The target was a YwqK family antitoxin from a toxin-antitoxin system of unclassified Deltaproteobacteria.

Target sequence: MLSERQTRSVARHLLFTPTKTMKMNLNTPLKLSLLLLLLGCESIPAELPAEALEQPLALTCPAGSQLAGTAGESQWCEASLDGVAVKQGPAVLWHPNGAIQMRTQYVNGTLNGLKTTWYPNGQKSGEANLLDGVEHGLAEGWHTNGQLRSRGWVNQGKPCGTLQWWDDQGKPVSCRKDLELVFGCKLTPTGAECPSCE

Starting minibinder sequence: MKLKEKIIRSLLKLFKEIAKDDPELFEIYEKVEKKVDRILKFNDGKMDFHDFLEEVDLIKEYMKDEDFLEFFENLN

A model of the two together, with the target as the first chain:
């Protein structure tokens, strides 16, 4: 976990030696760093909160299902369907540091219901809804500091309607070019407009 | 055919090339690649919209903006 914080800073070499200076040379390098920050829709990495959990909590399966997998890696509940084990009920994935990474729900072997994700520091990173194995409904995301990052709807795996995005200071942003190029959305000052949810 | 999954794997290939001569950055690449592999295995080979955007945002933090934008502009 420590290496991820340090390595995030490394990818922004001009910014990683305290976020204000790379070399404490405030003339040319600082001006270039400020220019780079102004040219794009970059998010400056926020400081991570307190240390993440070190020990994973094993998944508990409802009556009629059996636990499978390994705590600290992934676990899921299984039930028998005509003599074949299928995923039924909750499933969890852990980060390498032992914090929960993802929790999903299965119905007769298919993803169905609420999906929740977390950063390694224990902060919720996302929530989405699955219907018959496909993302459908409200989807929300959060920054590592707990501020809302995104909100929008999905229809059968594709974003639809109005999407909203914010930087980690709560300011609306509209620099998701990948949405425009991949999903046919049009960028707006505060997010994107995607094809109708109908 | 799974468009989001193909895109993320192609983006990871680009990230690998960027990181190949920087041992600290290459360590990050390996962690992200392993994270993507674990997510795909856990989700039956699928990456939903939220997973895709989260992993794209994570990789973006370690790339120059111009490299990131050029990648998506060339996808067609």
């Amino acid at each position: 976990m420590l290496s991820e914080r340090q390595t995030r800073s490394v990818a922004r070499h001009l910014l990683f030696t305290p976020t204000k200076t790379m070399k404490m040379n405030l003339n040319t390098p600082l001006k270039l760093s400020l220019l780079l920050l102004l040219l794009g829709c970059e998010s400056i990495p926020a400081e991570l909160p307190a240390e993440a959990l070190e020990q994973p909590l094993a998944l508990t399966c409802p009556a009629g299902s059996q636990l499978a997998g390994t705590a600290g890696e992934s676990q899921w509940c299984e039930a028998s369907l005509d003599g074949v084990a299928v995923k039924q009920g909750p499933a969890v994935l852990w980060h390498p540091n032992g914090a929960i990474q993802m929790r999903t729900q299965y119905v007769n072997g298919t993803l169905n219901g609420l999906k929740t994700t977390w950063y390694p520091n224990g902060q919720k990173s996302g929530e989405a809804n699955l219907l018959d194995g496909v993302e459908h409904g409200l989807a929300e995301g959060w920054h590592t500091n707990g501020q809302l990052r995104s909100r929008g709807w999905v229809n059968q795996g594709k974003p639809c309607g109005t999407l909203q995005w914010w930087d980690d200071q709560g300011k609306p942003v509209s620099c998701r070019k990948d949405l425009e190029l991949v999903f046919g959305c049009k960028l707006t000052p505060t997010g994107a407009e995607c094809p109708s949810c109908e | 055919m799974k468009l989001k999954e193909k895109i993320i794997r192609s983006l990871l290939k680009l990230f690998k090339e960027i990181a190949k001569d920087d041992p600290e950055l290459f360590e990050i690449y390996e962690k992200v690649e392993k994270k993507v592999d674990r997510i795909l295995k856990f989700n039956d080979g699928k990456m939903d919209f939220h997973d895709f955007l989260e992993e794209v945002d994570l990789i973006k933090e370690y790339m120059k903006d111009e490299d990131f934008l050029e990648f998506f502009e060339n996808l067609n």

Every structure and every verdict on binding here came from computation, with nothing measured.

## Step 1: Y62G

We began with Y62G, in the binder's third helix, and it ranked far worse than the starting design. The tyrosine had no steady contact with the target, yet without it the binder could not be placed reliably. The contacts did not explain this, though glycine may have loosened the helix.

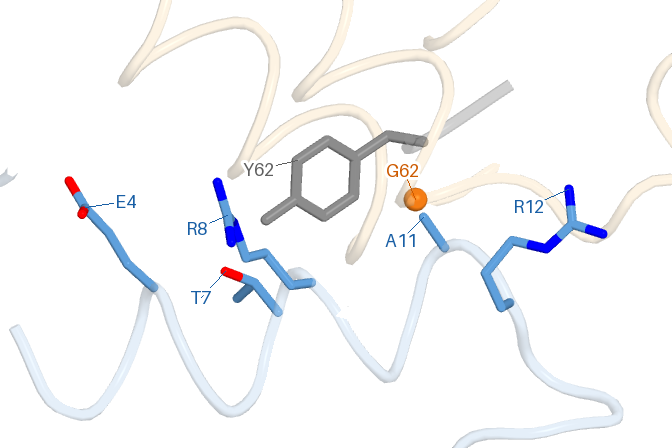
Y62G overlaid on the earlier pose near target T7, R8 and A11, with the old side chain gray, the new one orange and target residues blue. Each close-up shows one of several predicted models, with close polar atoms joined by dashes; the text counts only contacts that most of the models share.

## Step 2: L3S and D44R

Next came L3S in the first helix and D44R in the loop after the second, and the modelled interaction got weaker. Binder L3 had only grazed target V182, whereas D44 had formed a salt bridge with target K87. No dependable pose emerged. Putting a positive arginine beside that lysine was a plausible cause, though the edits were not separated.

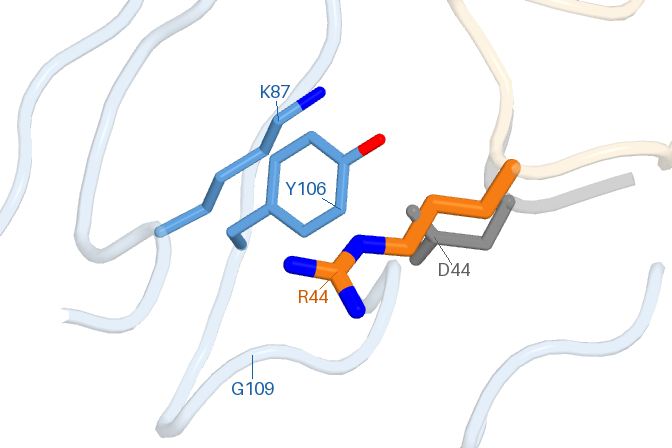
D44R beside target K87, Y106 and G109.

## Step 3: F42N, F49I and F52D

Combining F42N in the second helix with F49I and F52D in the third was predicted to destabilize the complex greatly. Binder F42 had rested on a largely nonpolar target patch including V92, L93 and M102. F49 had lain against target V154, P159, L179 and F183, and F52 against F183 too. The variant had no convincing placement, probably because so much aromatic packing disappeared at once.

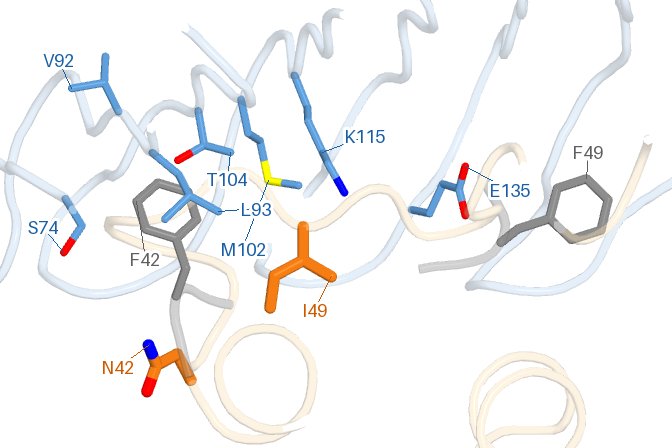
F42N and F49I overlaid on the earlier pose, with target V92, L93, M102 and E135.

## Step 4: I39S, D48T and K60L

With I39S in the second helix, D48T in the following loop and K60L in the third helix, the design ranked better. Binder position 39 traded packing against target M102 for a hydrogen bond to Q101. D48 had formed a salt bridge with target K115 but sat close to negative E135; neutral threonine touched both, and A128 as well. L60 met target L39, where the lysine had only brushed C41 and C175.

As the pose shifted, binder N43 gained a hydrogen bond to target K115 and F49 reached target L163, while L53 and L69 lost some packing. Relief of charge repulsion may have contributed, but no edit was isolated. All three were carried into the current lead.

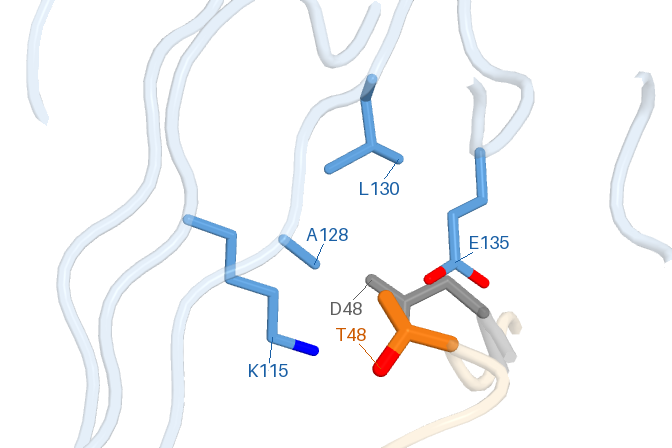
D48T among target K115, A128, L130 and E135.

## Step 5: T48I, F52M and D65A

T48I and F52M, with D65A in the fourth helix, were far inferior to the current lead by the score. Binder I48 kept target K115 and E135 but lost A128. M52 gave up the packing against target F183 and merely skimmed R176, while position 65 had no steady partner either way. Losing an aromatic ring, or placing a greasy group between charged residues, could have been costly.

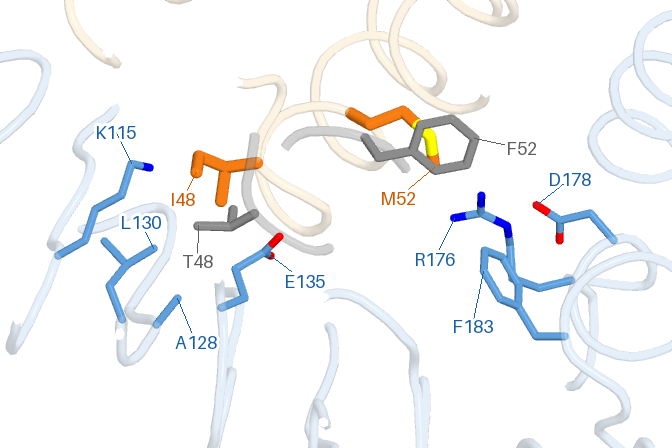
T48I and F52M with target K115, A128, E135, R176 and F183.

## Step 6: K35M

The single edit K35M, in the second helix, was expected to hurt badly. The lysine had made only glancing contact with target Q101, yet the variant's placement became uncertain. So faint a contact could not account for the result.

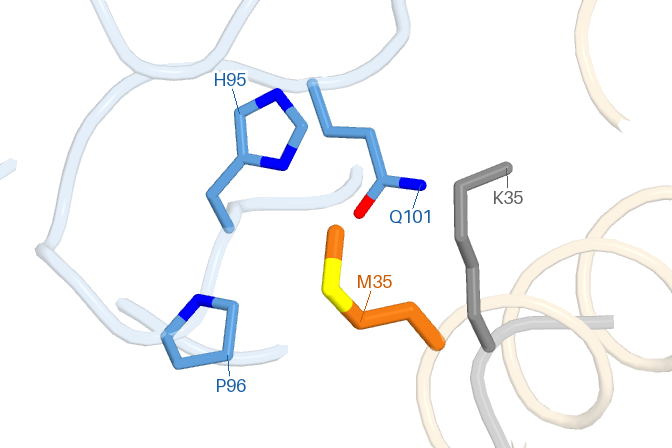
K35M near target H95, P96 and Q101.

## Step 7: S39A, D44E and D57E

After S39A, D44E and the third-helix edit D57E, the modelled interaction got much weaker. The binder took a different pose. A39 could not make serine's hydrogen bond to target Q101, and E44 kept target Y106 but lost the salt bridge to K87. D57 had paired with target R149 and R176, whereas E57 lay against target L32. Keeping the charges was evidently insufficient, so side-chain length may have mattered.

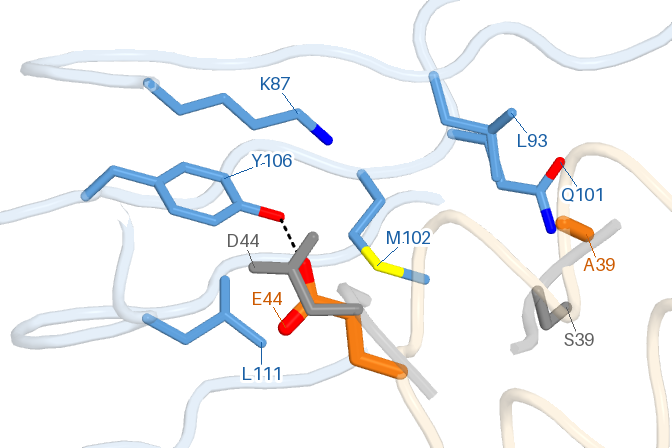
D44E and S39A with target K87, L93, Q101 and Y106.

## Step 8: F52Y

F52Y, alone, was predicted to stabilize the complex. The ring still lay against target F183, and its new hydroxyl formed a hydrogen bond to D178. Binder V56 also settled against target R176, although N43 lost its bond to target K115. Tyrosine seemed to suit this boundary between nonpolar and charged surface, and it joined the current lead.

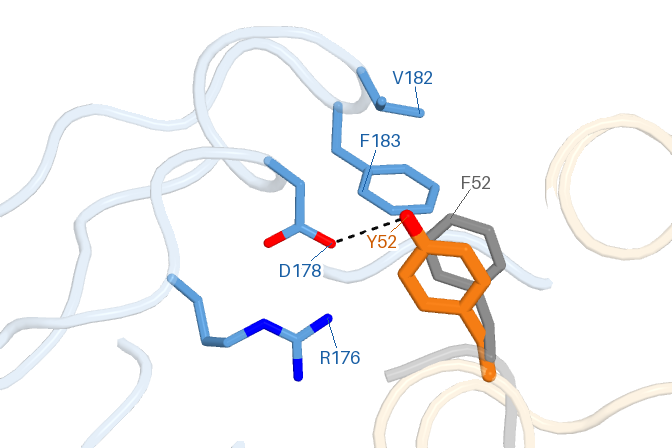
F52Y beside target R176, D178, V182 and F183.

## Step 9: K4N, Y62Q and L69D

Together, K4N, Y62Q and L69D, in the first, third and fourth helices, ranked far worse. Binder K4 had leaned on target F183, which the shorter asparagine hardly reached, and L53 lost a backbone hydrogen bond to target R176. Positions 62 and 69 had no steady target contacts before or after, so any harm there may have come through the binder's own fold.

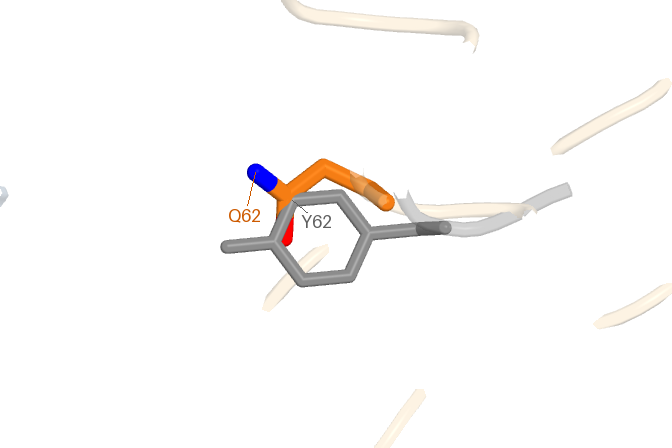
Y62Q with the old binder overlaid on the new pose and no target residue close enough to draw.

## Step 10: Y52K and L53E

The neighbouring third-helix edits Y52K and L53E were predicted to destabilize the complex severely. Binder Y52 had engaged target D178 and F183, while L53 had nestled against target W165 and R176. The variant gave no trustworthy pose, suggesting that this stretch needed its nonpolar bulk, even with charged target residues nearby.

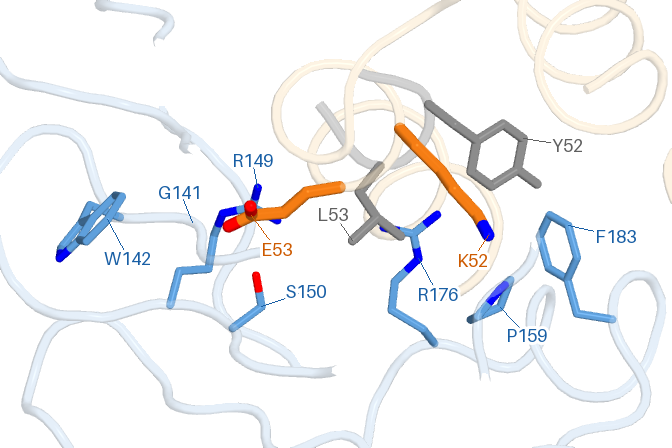
L53E and Y52K overlaid on the earlier pose, with target R149, P159, R176 and F183.

## Step 11: I7L, D57Q and N76Q

I7L in the first helix, D57Q in the third and N76Q at the binder's end were inferior by the score. Position 7 still touched target V182, and position 76 still bonded to the backbone of target L181. Neutral Q57, however, lost the salt bridges to target R149 and R176. That was the likeliest cost, despite new packing between binder L58 and target A46.

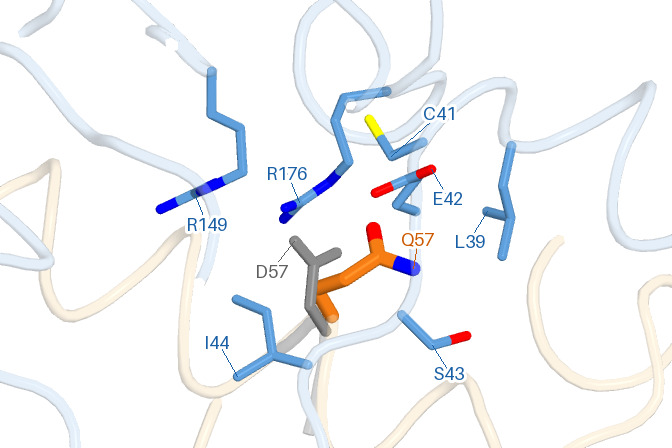
D57Q near target C41, E42, S43, R149 and R176.

## Step 12: Y62Q

On its own, Y62Q weakened the modelled interaction. The pose shifted, but neither side chain held a steady target contact, leaving the cause unclear. Since glycine had also ranked worse here, the tyrosine may have supported the binder's shape.

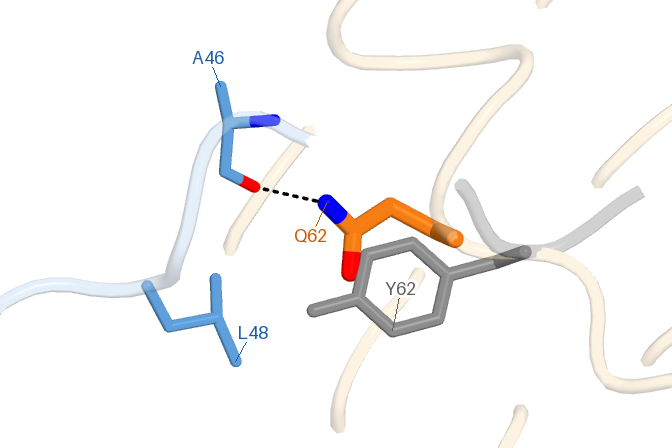
Y62Q near target A46 and L48, with the old binder overlaid on the new pose.

## Step 13: K35N and E54K

Pairing K35N with E54K, in the third helix, left the ranking essentially unchanged. Binder N35 formed a hydrogen bond to target Q101, and K54 one to target S125, where the old residues had made only marginal contact. Extra hydrogen bonds thus brought no clear predicted benefit, and neither edit was kept.

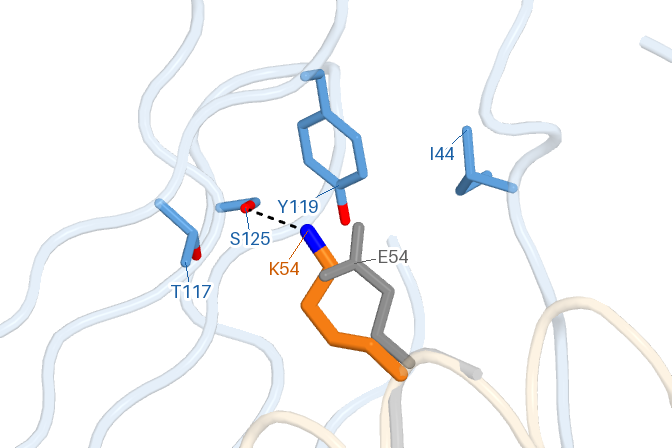
E54K with target I44, T117, Y119 and S125.

## Step 14: D51Q

D51Q, early in the third helix, was expected to hurt. A salt bridge to target K115 became a hydrogen bond, with added packing against T117. The shifted pose also broke the links from binder S39 to target Q101 and from binder D44 to target K87. A neutral amide appeared to be a poor substitute for the negative charge.

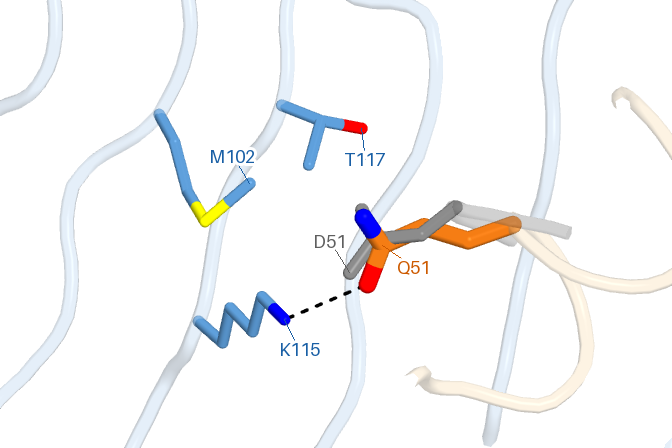
D51Q beside target M102, K115 and T117.

## Step 15: E24D and H50S

With E24D in the second helix and H50S in the third, the modelled interaction got stronger. Position 24 had no steady target partner in either form. Binder H50 had touched target G126 and bonded to R149; the smaller serine instead made backbone and side-chain hydrogen bonds to target E135.

Binder T48 gained a hydrogen bond to target K115, and R38 and D57 gained packing, though R38 and D44 each lost a hydrogen bond. Serine may have let this region seat better, but it was not tested alone. Both edits entered the current lead.

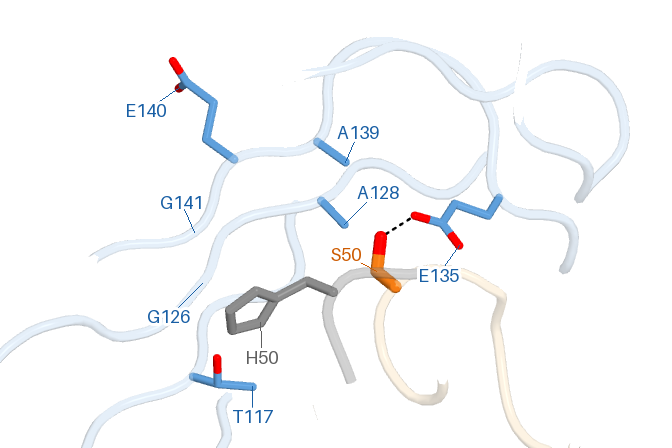
H50S among target T117, G126, A128 and E135.

## Step 16: I28V, K35R and S50H

The second-helix edits I28V and K35R, combined with the reversal S50H, ranked worse. Binder V28 lost isoleucine's contact with target L48, and R35 only grazed target H95 and Q101. H50 returned to target G126 without the bonds to E135, while T48 lost its bond to target K115. This fitted a preference for serine at position 50 without proving it.

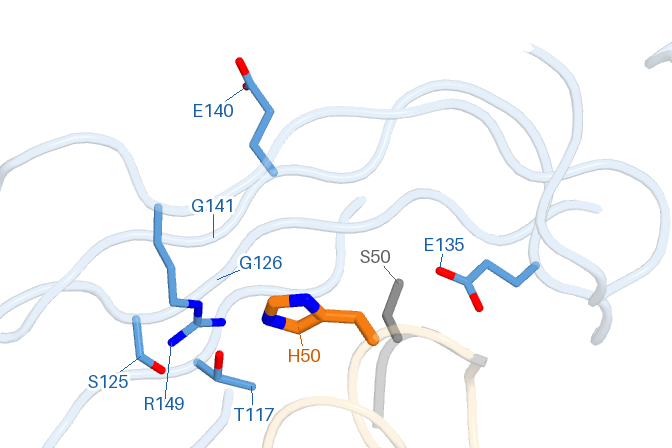
S50H with target S125, G126, E135 and R149.

## The design and its target

The best design came from step 15 and carried E24D, I39S, D48T, H50S, F52Y and K60L. It ranked far better than the start, and its interface was predicted with confidence.

Final sequence: MKLKEKIIRSLLKLFKEIAKDDPDLFEIYEKVEKKVDRSLKFNDGKMTFSDYLEEVDLILEYMKDEDFLEFFENLN

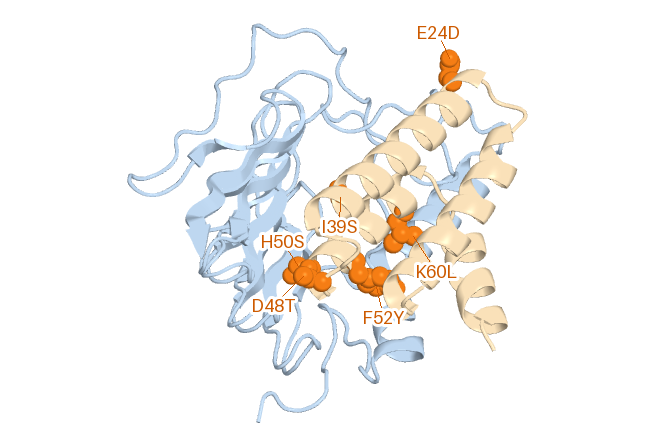
The whole final complex, with the target pale blue, the binder pale orange and side chains that differ from the start as orange spheres.

The predictions favored aromatic and nonpolar anchors, mostly tested in groups: binder F42 on target V92, L93 and M102, F49 on target P159, L163, L179 and F183, and L53 on target W165. The clearest single gain was tyrosine at 52, which served both target F183 and D178.

Around those anchors, they favored aspartates facing positive target residues: D44 at K87, D51 at K115, and D57 at R149 and R176. Small hydroxyl side chains at binder 39, 48 and 50 bonded to target Q101, K115 and E135 respectively, though each arrived alongside other edits. Binder Y62 was also worth keeping, and in the final model it reached target R8, S9 and A46.

The predictions disfavored methionine at binder 35, and designs that stripped the aromatic anchors, put charges at 52 and 53, or neutralized, reversed or lengthened those aspartates.